The starting design is a 93-residue minibinder that lays its first helix across a protein-tyrosine-phosphatase from Parachlamydiales.

Target: MKSLLFVCLGNICRSPAAEEIFRALAAKNNLTDFKAASAGIGDWYVGHLPDDRMREAAQDRGHFLASRAQAFKKEFLDSYDLILAADTEVLHDLYKFADTPQMKSKIHLLTSFSPIYRGENIPDPFYGGRKDFDLVLDMLEDSCQGLIDYFKNQNSKKNGPS

Starting design: MKIAATYKPGMDPEPFLKYLVGYHFYRIKKLDTKEEREEYVRKIVEEFKELSSEDKALFVELAEKAYEKYYETMDKKSREAIRELIKKLKEAQ

Along that helix, binder P15, F16, Y19 and L20 meet target loops carrying W44, Y45, D124, F126 and Y127. Further on, binder Y23 and Y26 rest against target L9, while Y26, R27 and K30 reach a target helix bearing the acidic E89 and D93. The binder's N-terminal loop touches target Y127, and Y70, in its third helix, lies against target D43.

Every structure here, and every gain, loss or tie, is computed rather than measured. Each variant is compared with the template, meaning the best design so far.

What does P15Y do in the binder's first helix?

Prediction: The modelled interface improves greatly. Proline offers a backbone hydrogen bond to target Y45. Tyrosine keeps it, packs against target Y45 and F126, and hydrogen-bonds to target D51. A long aromatic side chain with a polar tip seems well suited to this patch of rings beside an acid. The variant becomes the template.

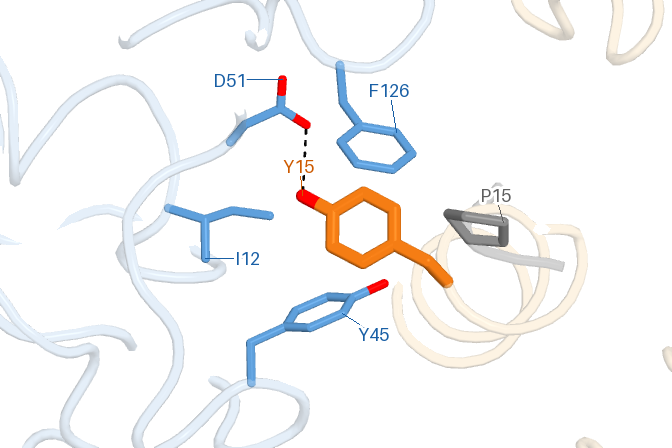
P15Y beside target I12, Y45, D51 and F126, with the old side chain gray, the new one orange and target residues blue. Only one of the repeated predictions is pictured each time, with dashes for its possible hydrogen bonds; the discussion ignores those that don't recur across predictions.

What happens with Y26G, further along the helix?

Prediction: The mutation is strongly deleterious, and the variant cannot be placed reliably on the target. In the template, tyrosine packs against target L9 and D93 and hydrogen-bonds to D93. Glycine has no side chain to do either job, and its flexibility may also loosen the helix.

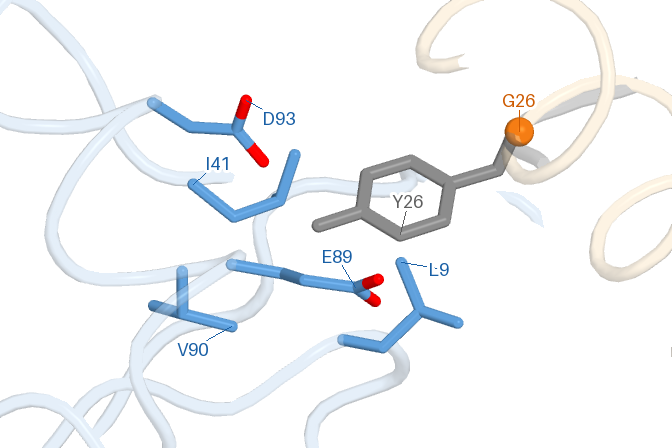
Y26G laid onto the template's pose, near target L9, I41, E89, V90 and D93.

How does the pair F16H+L20F fare?

Prediction: The modelled interface deteriorates. Binder F16 packs against target F126, which the smaller, more polar histidine only grazes. At binder position 20, phenylalanine lies against target Y127 as leucine does. Weaker packing at 16 is a plausible cause, though the mutations are not tested separately.

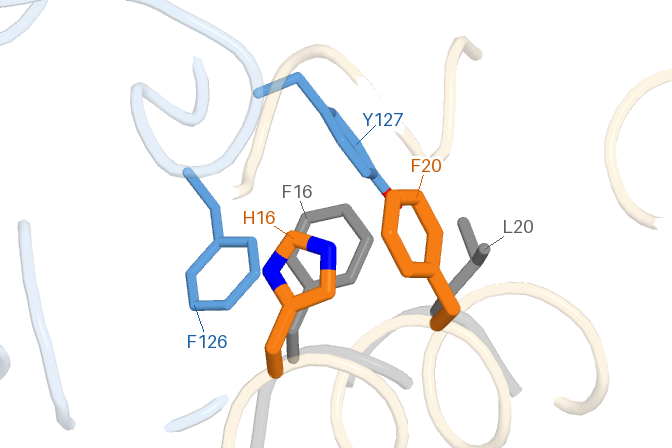
F16H+L20F with target F126 and Y127.

What is the effect of K30Y?

Prediction: The swap is deleterious. Binder K30 forms a salt bridge with target D93 and packs against target E89, hydrogen-bonding to its backbone, although it also sits near the like charge of target K96. Tyrosine packs against D93 and hydrogen-bonds to it but lets go of E89. A neutral ring appears to be a poor substitute for a positive charge among these acids.

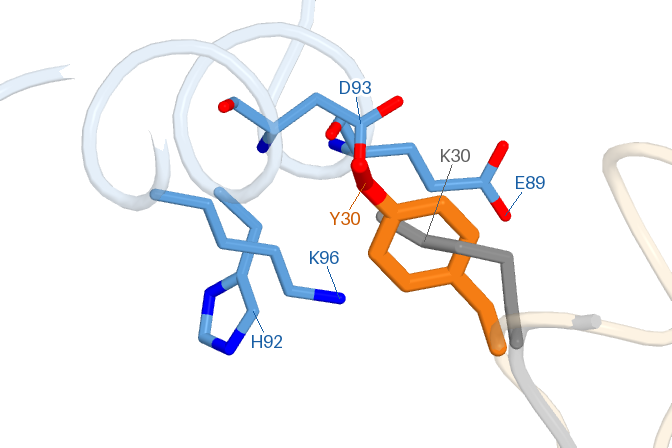
K30Y among target E89, H92, D93 and K96.

What about F16L+Y26P?

Prediction: The modelled interface deteriorates sharply, leaving no trustworthy binding pose. The pair removes the binder ring that meets target F126 and the one that meets target L9 and D93. Proline also lacks the backbone NH that a helix needs. That may be enough to explain the result, so it says little about leucine at 16.

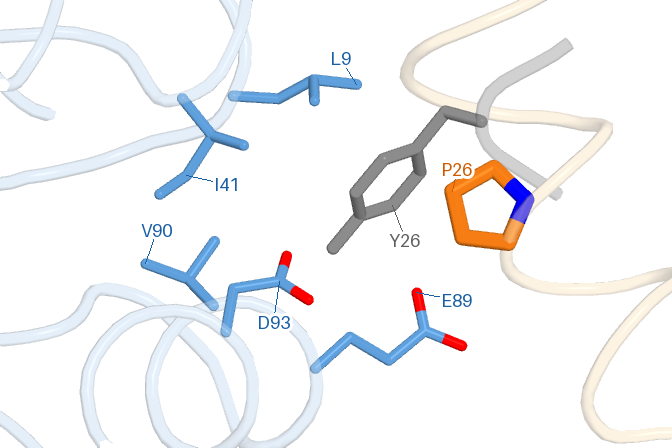
Y26P laid onto the template's pose, with target L9, I41, E89, V90 and D93.

How does the design respond to R27D?

Prediction: The change is highly deleterious. Binder R27 forms a salt bridge with target E89, and with aspartate in its place the complex can no longer be modelled with confidence. Reversing the charge probably turns an attraction into a repulsion.

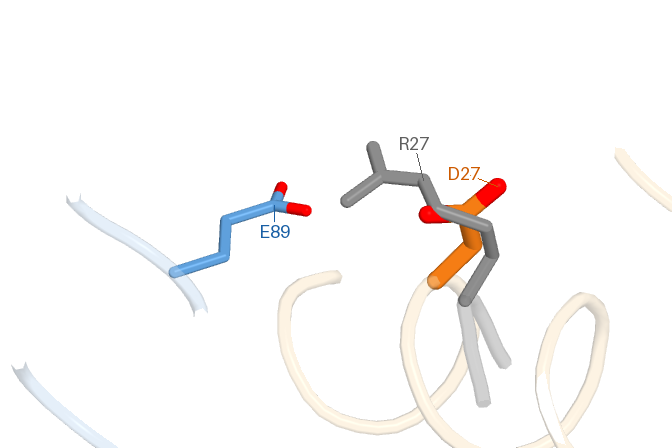
R27D laid onto the template's pose, next to target E89.

What comes of Y19F+G22P?

Prediction: The modelled interface suffers badly. Binder Y19 nestles among target I12, W44, Y45, F126 and Y127 and hydrogen-bonds to target D124. Phenylalanine keeps the aromatic neighbors and picks up target L9, but loses I12 and D124. Proline at binder position 22 packs against target W44, which glycine only brushes, yet it may distort the helix. The missing hydroxyl, the proline or both could be responsible.

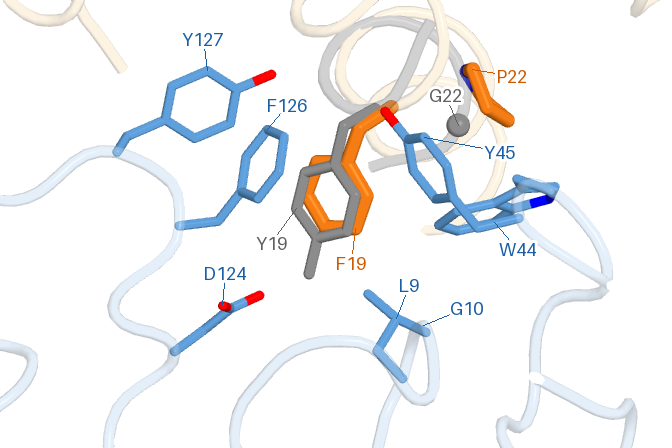
Y19F+G22P with target L9, G10, W44, Y45, D124, F126 and Y127.

Where does Y26W leave the design?

Prediction: The effect is neutral. Like tyrosine, tryptophan packs against target L9 and hydrogen-bonds to target D93, while its other packing shifts from D93 to target E89. This suggests that the site accepts either large ring, each of which carries a hydrogen-bond donor. The template keeps Y26.

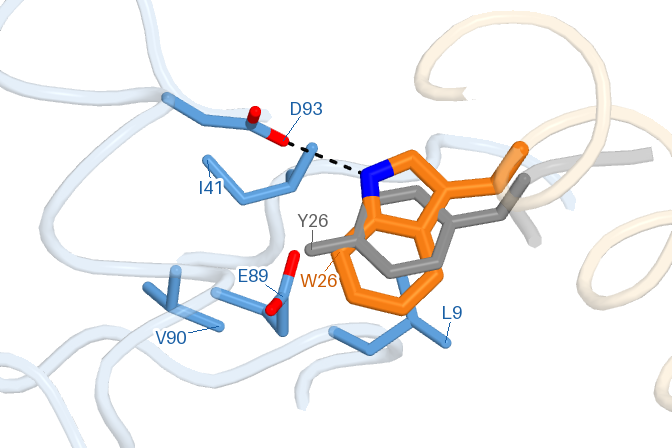
Y26W beside target L9, I41, E89, V90 and D93.

What does K30A do?

Prediction: The modelled interface deteriorates. Alanine removes the like-charge pairing with target K96, which it hardly reaches, but it also gives up the salt bridge to target D93 and the contacts with target E89. Taken with K30Y, this implies that the lysine's attractions outweigh its repulsion.

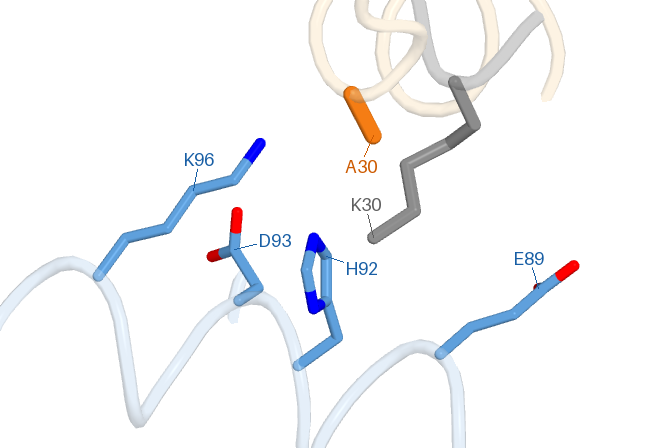
K30A with target E89, H92, D93 and K96.

How does M11E+R27K compare?

Prediction: The pair is beneficial. Binder M11, in a loop, only skims target R53, and glutamate makes no lasting contact at all. Lysine at 27 preserves arginine's salt bridge to target E89. Elsewhere, binder F16 gains packing against target R53 and binder Y23 against target L9, while binder K30 loses its hydrogen bond to the E89 backbone. These contacts do not clearly explain the gain, and neither mutation can be credited alone. Both join P15Y in the template.

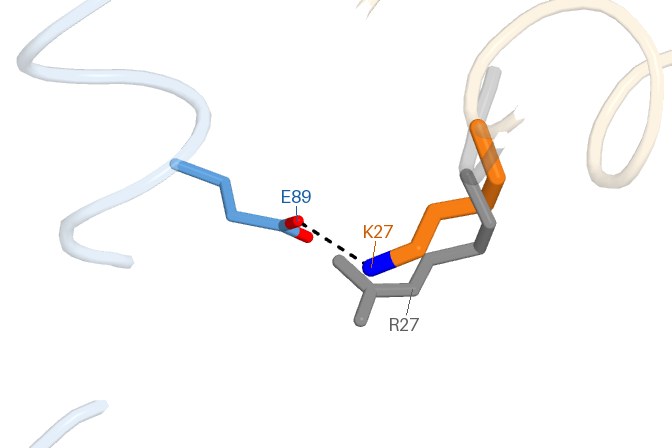
R27K next to target E89.

What happens with T6N, in the binder's N-terminal loop?

Prediction: The modelled interface holds level. Threonine packs against target Y127, whereas asparagine just brushes target G128 and G129. The threonine's contact apparently contributes little, and the template stays as it is.

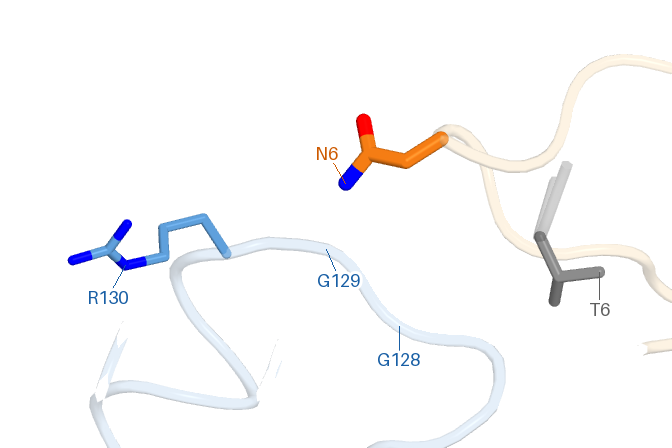
T6N near target G128, G129 and R130, with the old binder laid onto the new pose.

And K18N, back in the first helix?

Prediction: This mutation is neutral. The long chain of binder K18 lies against target W44 and Y45, which the shorter asparagine scarcely touches. New packing of binder F16 on target Y127 and binder Y26 on target E89 may compensate. The template retains K18.

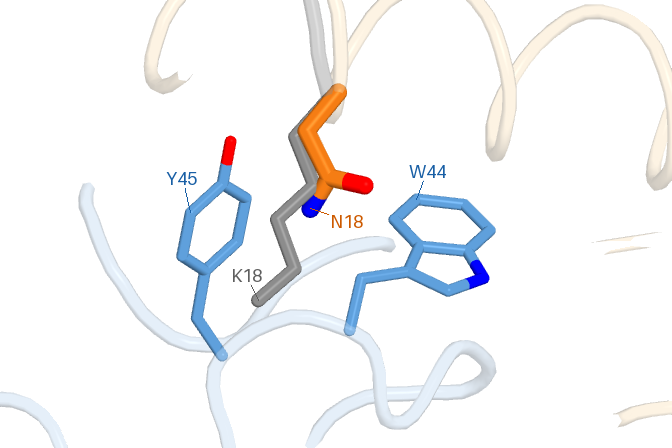
K18N beside target W44 and Y45.

What is the effect of M1Q, at the start of the binder chain?

Prediction: Essentially nothing changes. Methionine rests against target Y127, while the more polar glutamine finds no stable partner. As with T6N, a contact from this loop seems dispensable. The mutation is not carried forward.

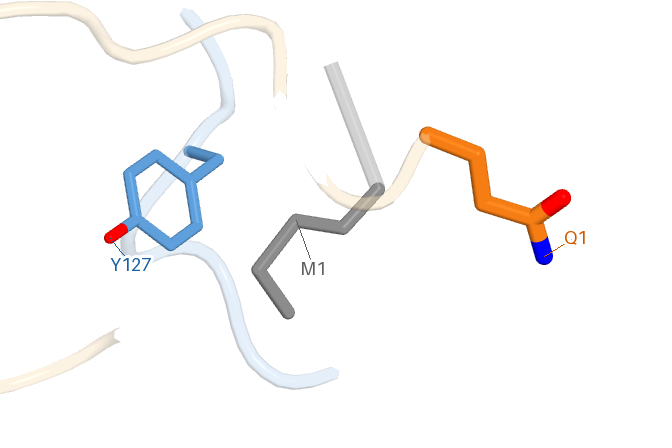
M1Q with target Y127.

How does Y23E+K27N fare?

Prediction: The combination is deleterious. Glutamate at binder position 23 keeps tyrosine's packing against target L9 and adds packing and a hydrogen bond with target Y127, but it brings a negative charge close to target D124. Asparagine at 27 loses the salt bridge to target E89. Both changes look electrostatically unfavorable, and their shares cannot be separated.

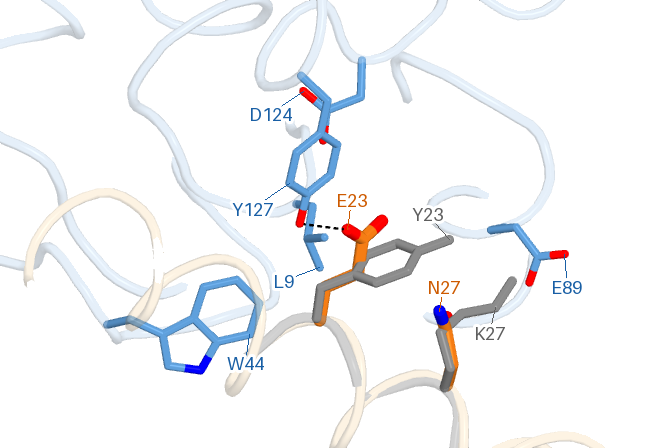
Y23E+K27N with target L9, W44, E89, D124 and Y127.

What does L20I do?

Prediction: The modelled interface is about the same. Isoleucine still packs against target Y127, though the backbone hydrogen bond to that residue disappears, and binder T6 now touches target F126. Either aliphatic shape seems to serve here. The template keeps L20.

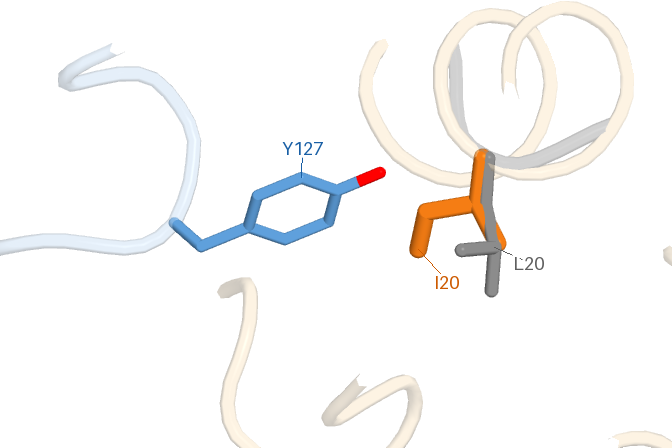
L20I beside target Y127.

What comes of Y26N+Y70F, which spans the binder's first and third helices?

Prediction: The pair is strongly deleterious. Binder Y26 packs against target L9, I41 and D93 and hydrogen-bonds to D93, whereas asparagine makes only glancing contact with them. Phenylalanine at binder position 70 stays against target D43 and adds target W44, but it has no hydroxyl to keep the hydrogen bond to D43. Either loss could contribute.

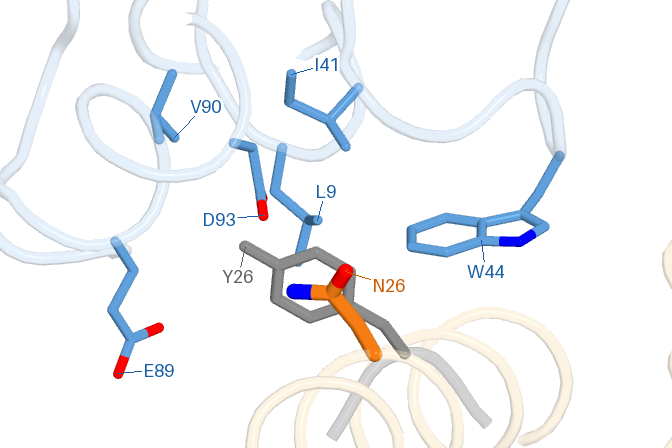
Y26N with target L9, I41, W44, E89, V90 and D93.

How does the design respond to Y15V?

Prediction: The modelled interface deteriorates greatly. Valine retains the backbone hydrogen bond and packing with target Y45, but reaches neither target F126 nor target D51. The starting proline lacks those contacts too, which suggests that tyrosine's advantage lies in its reach and its hydroxyl.

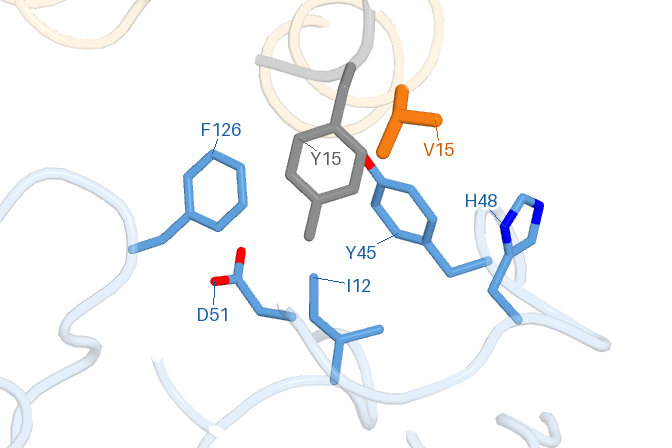
Y15V among target I12, Y45, H48, D51 and F126.

What does Y26N do by itself?

Prediction: It is deleterious, though less so than with Y70F. Asparagine can donate hydrogen bonds, but it appears too short here: the bond to target D93 is lost, along with firm packing on target L9 and I41. Binder Y19 picks up L9 without making up the difference. The milder outcome implies that Y70F adds a cost of its own in the pair, perhaps through the lost bond to target D43.

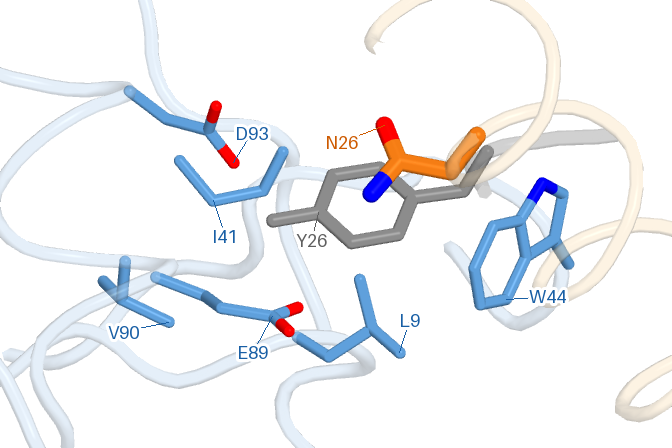
Y26N beside target L9, I41, W44, E89, V90 and D93.

The best design overall carries M11E+P15Y+R27K. Its interface is modelled with confidence and is predicted to be far better than the starting one.

Final design: MKIAATYKPGEDPEYFLKYLVGYHFYKIKKLDTKEEREEYVRKIVEEFKELSSEDKALFVELAEKAYEKYYETMDKKSREAIRELIKKLKEAQ

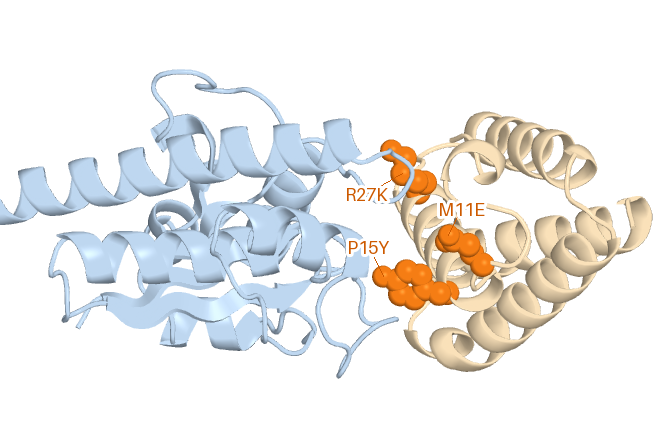
The whole final complex, with the target pale blue, the binder pale orange and side chains that differ from the start as orange spheres.

For this target, the predictions favor an intact first helix presenting large aromatic side chains with polar groups. Binder position 15 does best with tyrosine, which spans target Y45, F126 and D51. Position 26 wants tyrosine or tryptophan, to cover target L9 and hydrogen-bond to target D93. Binder F16 against target F126, Y19 reaching target D124 and Y70 reaching target D43 also look worth keeping, although their mutations all come in pairs.

Facing target E89 and D93, the predictions favor positive charge: lysine or arginine at binder position 27 and lysine at 30. There is more freedom at binder positions 1, 6 and 18, and 20 takes leucine or isoleucine. The changes to avoid are small residues at 15 or 26, an acid at 27 and loss of the lysine at 30. Paired mutations also caution against an acid at 23 and proline in the middle of the binding helix.